# A minibinder against a Saprolegniaceae TATA-box-binding protein

Target sequence: MTKTTEAMAARPMTIANVVGSFTLGVKIDLKTLVLQARNVAFNPRRFSGASMRMRDPKATGVFFASGKVLVVGAESEELLTVAANRFVSIVQKIGYPDAALHYLLVHNITGSGALGFRIRLEGLHNEHYRFCTYEPELFHGLYYRMVEPKVCFIIFITGTVTACGATSWDDVLEGFEKLRPTLQKYELRSL

Starting binder sequence: MSRFELAKMNFQEAVDFFIEYAREQGPSLADILSLVQQNFKERGFSDDEITEALAEVYESLEQ

Backbone model:
Amino acid sequence: MTKTTEAMAARPMTIANVVGSFTLGVKIDLKTLVLQARNVAFNPRRFSGASMRMRDPKATGVFFASGKVLVVGAESEELLTVAANRFVSIVQKIGYPDAALHYLLVHNITGSGALGFRIRLEGLHNEHYRFCTYEPELFHGLYYRMVEPKVCFIIFITGTVTACGATSWDDVLEGFEKLRPTLQKYELRSL
Amino acid sequence: MSRFELAKMNFQEAVDFFIEYAREQGPSLADILSLVQQNFKERGFSDDEITEALAEVYESLEQ
């Protein structure tokens, strides 16, 4: 058997991304946004949204004509809120004084890490089926729903682990350390 | 097309796949956006392309 997949090097869990959304409460003209604001990209032939990059705080806002805004790349929930308010301020200044921050919602705090070894995902699934969803015909990752702390982990054969669905970063760290010895039992060794 | 061929899909095909999957299988919006981000990152798409994919999935599911 030719070895074609290697384990990713071990890495601690780090915050990868905070994704949220809000609505401005008004419809906006995306062409106006492109012409009046800096760091906006809009190609309606490819995609209906316009993206605005913000450097401080780091975040990208994707604006839709409906007034919905998706915010990606924030480094914390607090920084997501700061970014959202600045996006609203920018939109107010370019001709939408009635724009406001409505229905700010944190969709996901994601973490990323790696265990440093490959994982027998089918073995893990078979013995922990209560916590796992694994449909490799649909997606290569195993979805592990930890109950305490409440965190969802997506585990790949390479040992890469993505955390999502967490309400605090401490829960991600605690959950990952609880998960590690379980996954060690299912290490996939070549030959 | 088998589901294992997701890694061979171009950008738009992969986006459409995740939209269809979310509609049929019922993972939460948060979960599907995390899956999209992870899949596209592993395939080496740029941050801008990942943002576009997330946004397209988000808009389609927030109908």
């Amino acid at each position: 058997m030719t070895k074609t997949t290697e384990a990713m090097a071990a890495r601690p869990m780090t915050i990868a991304n905070v994704v949220g959304s809000f609505t401005l409460g008004v419809k906006i003209d995306l062409k106006t946004l492109v012409l009046q604001a800096r760091n906006v990209a809009f190609n309606p032939r490819r995609f209906s949204g316009a993206s605005m990059r913000m450097r401080d705080p780091k975040a990208t806002g994707v604006f839709f004509a409906s007034g919905k805004v998706l915010v990606v790349g924030a480094e914390s929930e607090e920084l997501l809120t700061v970014a959202a308010n600045r996006f609203v301020s920018i939109v107010q200044k370019i001709g939408y004084p009635d724009a406001a921050l409505h229905y700010l919602l944190v969709h996901n705090i994601t973490g990323s890490g790696a265990l440093g070894f490959r994982i027998r995902l089918e073995g893990l699934h078979n013995e922990h089926y209560r916590f796992c969803t694994y449909e490799p015909e649909l997606f290569h990752g195993l979805y592990y729903r930890m109950v305490e702390p409440k965190v969802c982990f997506i585990i790949f054969i390479t040992g890469t682990v993505t955390a999502c669905g967490a309400t605090s970063w401490d829960d991600v760290l605690e959950g990952f350390e609880k998960l590690r010895p379980t996954l060690q039992k299912y290490e996939l060794r070549s030959l | 097309m088998s589901r294992f061929e997701l890694a061979k899909m171009n950008f738009q095909e992969a986006v459409d796949f995740f939209i269809e999957y979310a509609r049929e299988q019922g993972p939460s919006l948060a979960d599907i956006l995390s899956l999209v981000q992870q899949n596209f990152k592993e395939r080496g798409f740029s941050d801008d392309e990942i943002t576009e994919a997330l946004a397209e999935v988000y808009e389609s599911l927030e109908q």

## The site

The target was the TATA-box-binding protein of Saprolegniaceae, a transcription factor that recognizes promoter DNA. The site was a broad β-sheet surface and its flanking loops, which the 63-residue binder met mainly with helices 3 and 4.

In the starting design, helix 4 lay across a hydrophobic patch formed by the target's Phe47, Val62, Phe64, Leu70 and Val72, with the target's Arg46 and Arg53 at its edge. Helix 3 ran over a more mixed surface that included the target's Asn17, Phe139 and Tyr143, and helix 1 touched the target loop holding Glu137 and Leu138.

All structures and outcomes described here were predicted by computer, and none was checked by experiment. Each step made one change to the binder and was compared with the running best, which at first was the starting design.

## Helices 3 and 4 along the sheet

Step 1 was p.Ala30Pro, and predicted affinity for the variant stayed about the same. The binder's Ala30, near the start of helix 3, had only grazed the target's His107 and Asn108, whereas proline rested against His107. Proline is often tolerated in the first turn of a helix, which may explain why it did no harm, but the added contact brought no clear benefit. Alanine was kept.

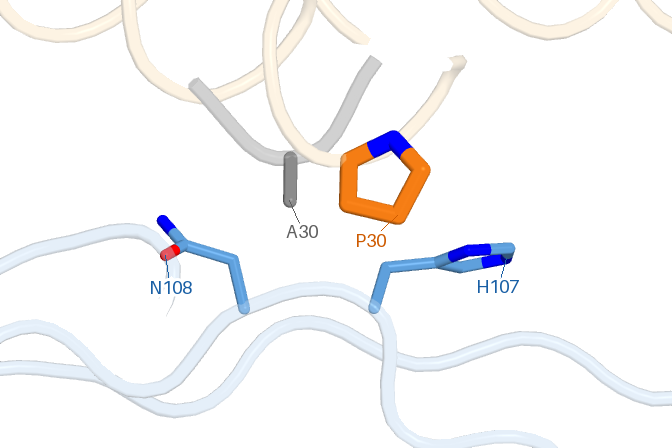
The p.Ala30Pro change beside the target's His107 and Asn108, with the old side chain in gray, the new one in orange and target residues in blue. Here and below, any dashes link polar atoms that lie close in one sampled model; some don't hold up in repeat predictions, and the text doesn't count them.

Step 2 made p.Glu59Pro, and recognition of the target was predicted to deteriorate sharply. The binder's Glu59, late in helix 4, had lain against the target's Phe64. With proline there, the complex could no longer be modelled with confidence. Proline lacks the amide hydrogen needed for a helical hydrogen bond, so it probably distorted this stretch of the helix. The change was dropped.

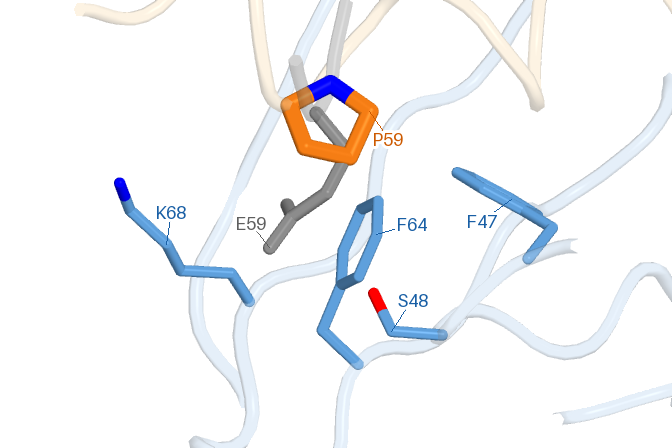
The p.Glu59Pro change with the target's Phe47, Ser48, Phe64 and Lys68.

Step 3 was p.Tyr58Phe; relative to the running best, computed binding was essentially unchanged. The binder's Tyr58, on helix 4, had sat against the target's Ser21, Phe64 and Leu70. Phenylalanine kept those neighbors and also reached the target's Lys68 and His107. The shared aromatic ring appeared to do the work, with little contribution from the hydroxyl. Tyrosine stayed.

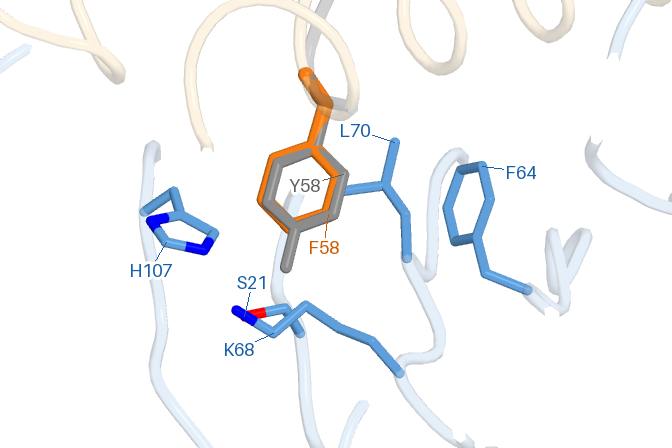
The p.Tyr58Phe change among the target's Ser21, Phe64, Lys68, Leu70 and His107.

With p.Ala55Phe, in step 4, the binder was predicted to hold the target far more loosely. Its Ala55, in the middle of helix 4, had nestled against the target's Phe47 and Val62, and the phenylalanine variant gave no reliable docked structure. A hydrophobic patch does not necessarily have room for a larger hydrophobic residue. The methyl group probably filled the available space, so that a ring would have pushed the helix off the sheet. Alanine was retained.

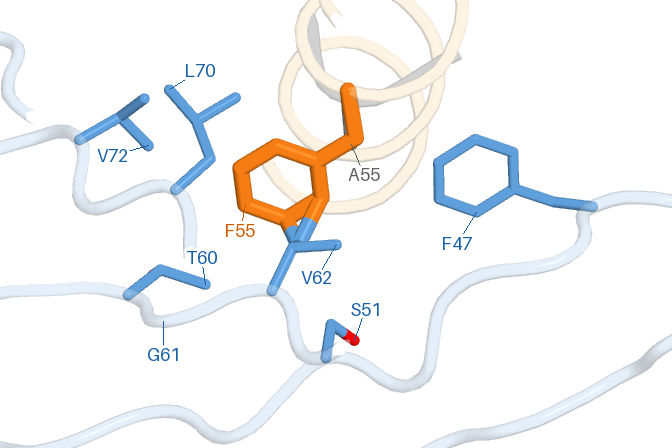
The p.Ala55Phe change with the target's Phe47, Thr60, Val62, Leu70 and Val72.

Step 5 was p.Ala30Leu, for which predicted affinity went down. Where the binder's alanine had lightly brushed the target's His107 and Asn108, leucine left the placement of the binder uncertain. No new contacts could therefore be read. Since compact proline had been tolerated, the longer, branched leucine may have been too bulky for this polar spot. It was not carried forward.

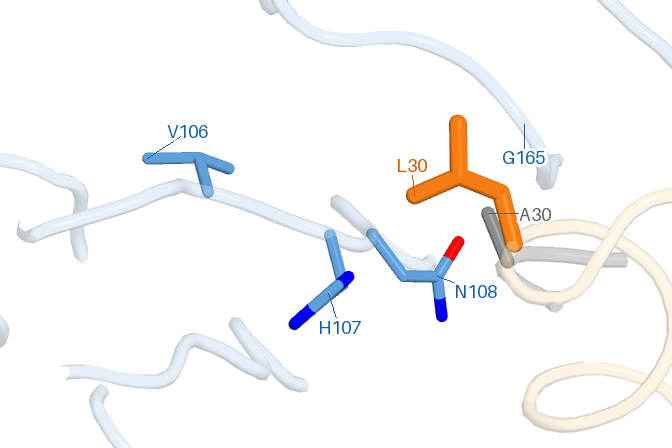
The p.Ala30Leu change near the target's Val106, His107, Asn108 and Gly165.

Step 6 introduced p.Glu59Tyr, and recognition of the target was expected to continue much as before. The tyrosine kept the glutamate's contact with the target's Phe64 and added one with Phe47. Elsewhere, the binder's Gln38 gained packing against the target's Thr162, while the binder's Glu52 lost its contact with Phe47. These gains and losses may have offset each other. Position 59 evidently had room for a ring, which suggested that proline's problem had lain in the backbone. Glutamate stayed.

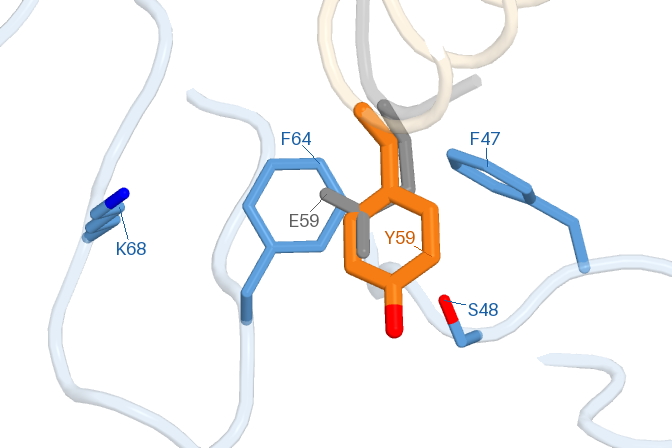
The p.Glu59Tyr change with the target's Phe47, Ser48, Phe64 and Lys68.

Step 7 was p.Leu35Phe, and modelled binding remained about level with the running best. The binder's Leu35, on helix 3, had leaned on the target's Phe139. Phenylalanine met the target's Tyr143 instead, and the binder's Ala30 settled against the target's Asn108. Trading one aromatic partner for another seemed to be an even exchange, and leucine was kept.

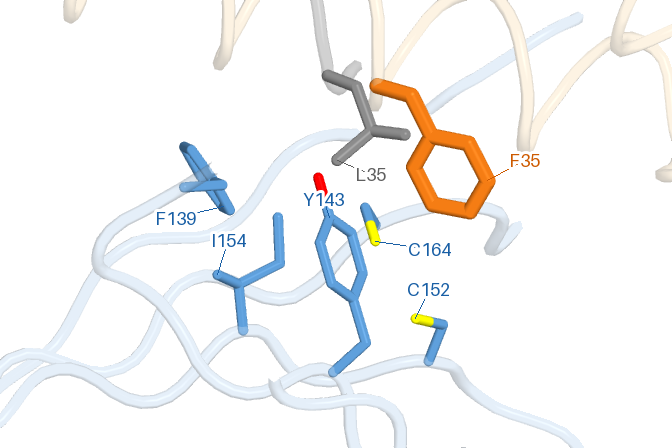
The p.Leu35Phe change with the target's Phe139, Tyr143, Cys152, Ile154 and Cys164.

## Helix 4 at the target's Arg46 loop

With p.Glu56Arg, in step 8, the binder was predicted to grip the target more tightly. Its Glu56 had rested on the target's Phe47. Arginine preserved that contact and added a hydrogen bond to the backbone of the target's Arg46. It also brought a positive charge close to that of Arg46, and the binder's Arg3 lost its contact with the target's Leu138. Charge alone would have argued against this change, but a long side chain that could lie on a ring and donate to a backbone carbonyl apparently outweighed the costs. The variant became the running best.

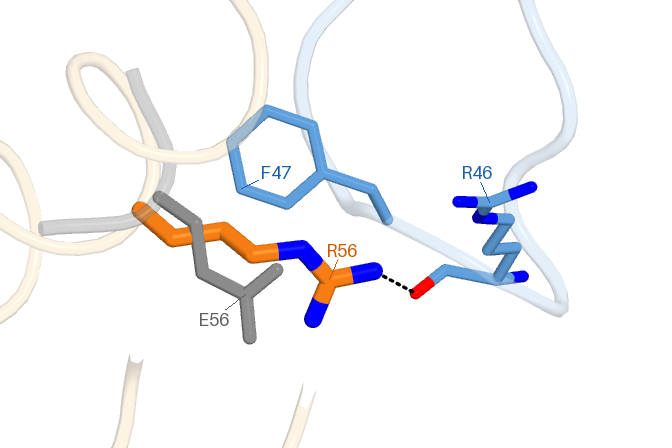
The p.Glu56Arg change beside the target's Arg46 and Phe47.

Step 9 was p.Glu52Ala, and predicted affinity fell. The binder's Glu52, one helical turn before Arg56, had formed a salt bridge with the target's Arg46. Alanine made no lasting contact with the target. Losing the bridge was the likely cause, and the acid may also have been easing the repulsion between the two arginines. Glutamate was retained.

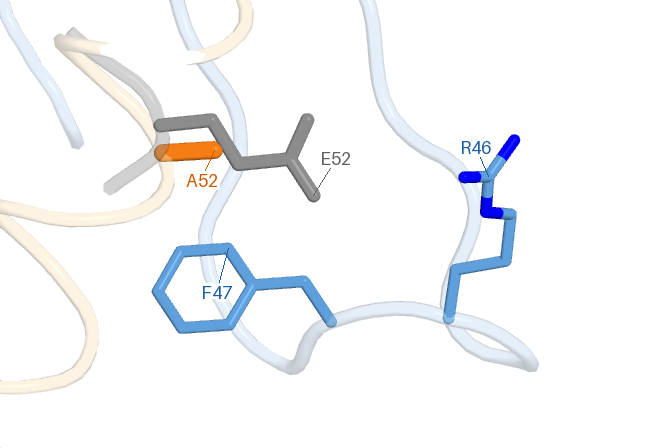
The p.Glu52Ala change beside the target's Arg46 and Phe47.

## Polar contacts across the sheet

Step 10 made p.Ala30Ser, and recognition of the target was predicted to improve greatly. In place of alanine's glancing contact with the target's His107 and Asn108, serine both packed against His107 and formed a hydrogen bond with it.

Contacts shifted elsewhere too. The binder's Glu42 came against the target's Phe139, and its Glu62 gained a backbone hydrogen bond with the target's Lys68. The binder's Phe17 and Tyr21 left the target's Leu138, and its Asp31 lost a hydrogen bond to the target's Tyr143. Serine offered a hydroxyl, which neither proline nor leucine had, while adding little bulk. That plausibly suited the spot, although the wider resettling of the binder may have supplied part of the gain. This variant, which still carried Arg56, became the running best.

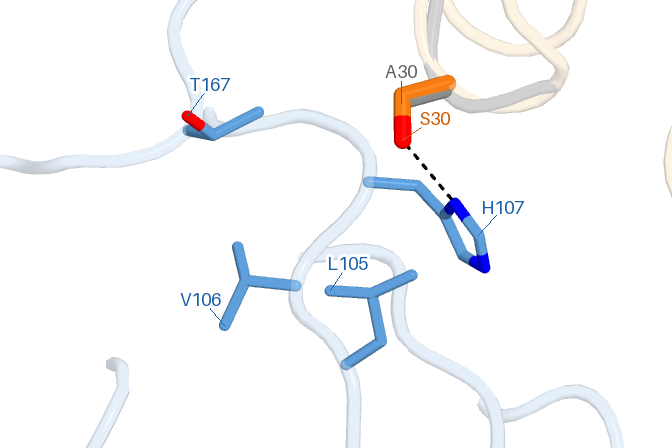
The p.Ala30Ser change with the target's Leu105, Val106, His107 and Thr167, the old binder being superimposed on the new pose.

Step 11 was p.Glu59His; against the running best, predicted binding held roughly steady. By this point the binder's Glu59 formed a hydrogen bond with the target's Ser48 as well as lying on Phe64. Histidine reproduced both interactions. Like the tyrosine result, this suggested that the position did not need a negative charge. Glutamate stayed.

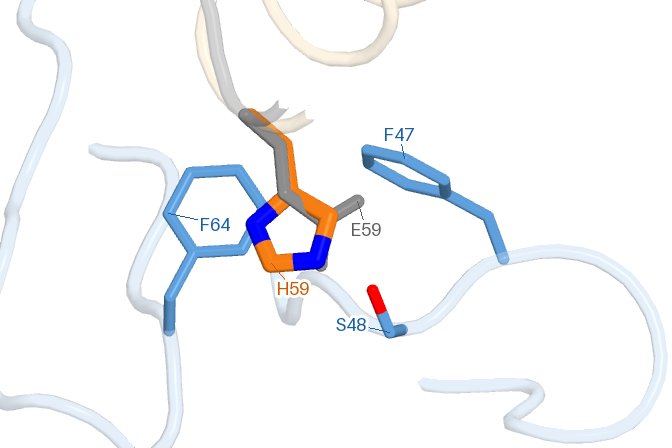
The p.Glu59His change with the target's Phe47, Ser48 and Phe64.

With p.Gln37Asn, in step 12, the binder was expected to bind more loosely. In the running best its Gln37, on helix 3, made a hydrogen bond to the target's Asn108. Asparagine, which carries the same amide on a chain one methylene shorter, bonded to the target's Thr110 instead. The two bonds were apparently not equivalent, perhaps because glutamine's extra reach allowed better geometry. Glutamine was kept.

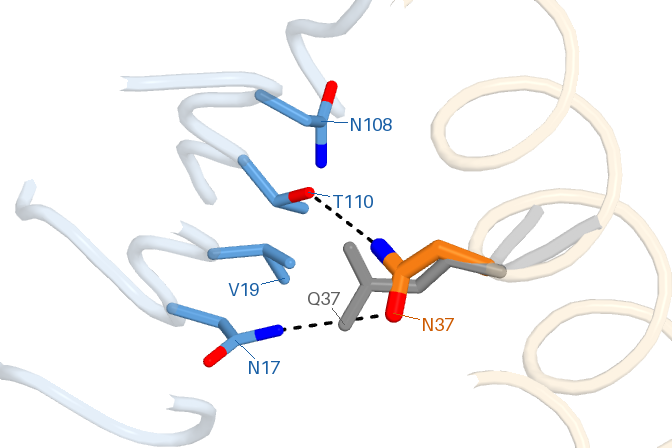
The p.Gln37Asn change with the target's Asn17, Val19, Asn108 and Thr110.

## The N terminus, the Phe64 patch and the Lys150 edge

Step 13 was p.Ser2Asp, and predicted affinity went up. The binder's residue 2 sat in the loop just before helix 1, and neither serine nor aspartate touched the target consistently, so contacts did not explain the result. Aspartate can stabilize the start of a helix, and it also made the binder more negative, but either explanation was speculative. The change joined Ser30 and Arg56 in the running best.

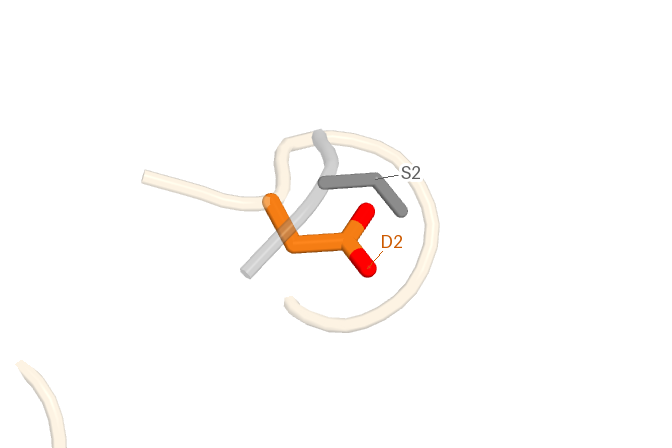
The p.Ser2Asp change, with no target residue near enough to be drawn.

Step 14 applied p.Tyr58Phe to this newer background, and recognition was predicted to remain about the same. Phenylalanine retained the tyrosine's contacts with the target's Ser21, Phe64 and Leu70 and added Lys68. The agreement with step 3 strengthened the inference that the hydroxyl was dispensable. Tyrosine again stayed.

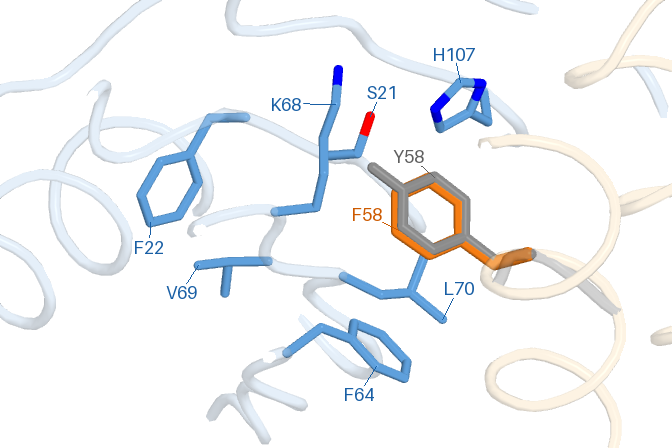
The p.Tyr58Phe change among the target's Ser21, Phe64, Lys68, Leu70 and His107.

Step 15 was p.Asp31Phe; relative to the running best, computed binding deteriorated severely. The binder's Asp31, on helix 3, had formed a salt bridge with the target's Lys150. Phenylalanine gave this up and packed against the target's Tyr143, Cys152 and Cys164.

The neighboring binder residues were disturbed as well. Ser30 lost its former hydrogen bond and packing with the target's His107, bonding instead to the target's Asn108 and the backbone of His107 and Gly165. Ser34 no longer packed against Asn108. The new contacts apparently could not make up for the lost charge pair and the altered seating of helix 3. Aspartate was retained.

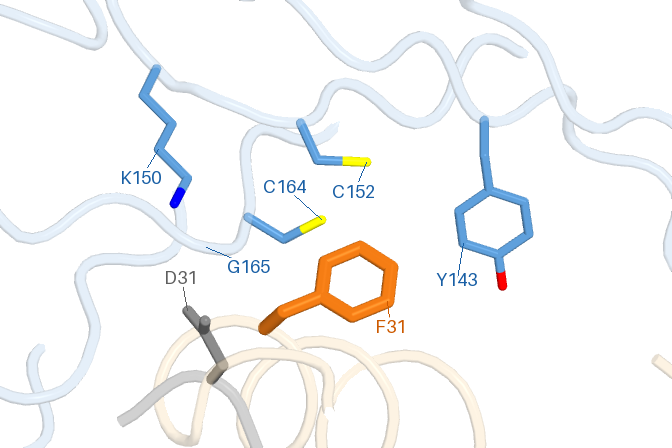
The p.Asp31Phe change with the target's Tyr143, Lys150, Cys152, Cys164 and Gly165.

## The final complex

The best design overall was p.Ser2Asp + p.Ala30Ser + p.Glu56Arg. Its predicted binding was far better than that of the starting design, and its interface was modelled with confidence.

Final binder sequence: MDRFELAKMNFQEAVDFFIEYAREQGPSLSDILSLVQQNFKERGFSDDEITEALARVYESLEQ

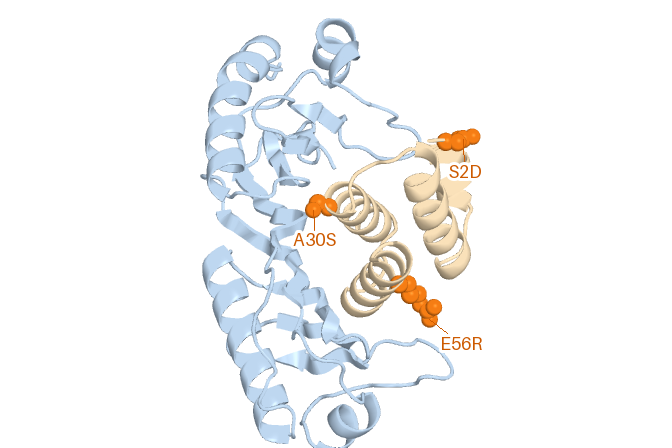
The whole final complex, with the target in pale blue, the binder in pale orange and the side chains that differ from the start as orange spheres.

## What the target wanted from a binder

On helix 3, the predictions favored polar side chains of the right length. These were serine at binder position 30 for the target's His107, aspartate at 31 for its Lys150, and glutamine at 37 for its Asn108. Position 35 accepted either leucine or phenylalanine.

On helix 4, they favored a small residue at binder position 55, against the target's Phe47 and Val62. Either tyrosine or phenylalanine served at 58, against the target's Phe64 and Leu70. The target's Arg46 was best met by an acid at binder position 52 together with an arginine at 56 that reached its backbone. Position 59 accepted glutamate, tyrosine or histidine, and aspartate was preferred to serine at position 2, away from the interface.

The final model also showed salt bridges from the binder's Arg3, Asp48 and Glu62 to the target's Glu135, Arg53 and Lys68, respectively, but no step tested those positions.

The predictions argued against bulky hydrophobic residues at binder positions 30, 31 and 55, proline at 59, a shorter amide at 37 and removal of the acid at 52. Extra hydrophobic contact alone never clearly improved predicted binding, whereas both gains at the interface came with a new hydrogen bond to the target.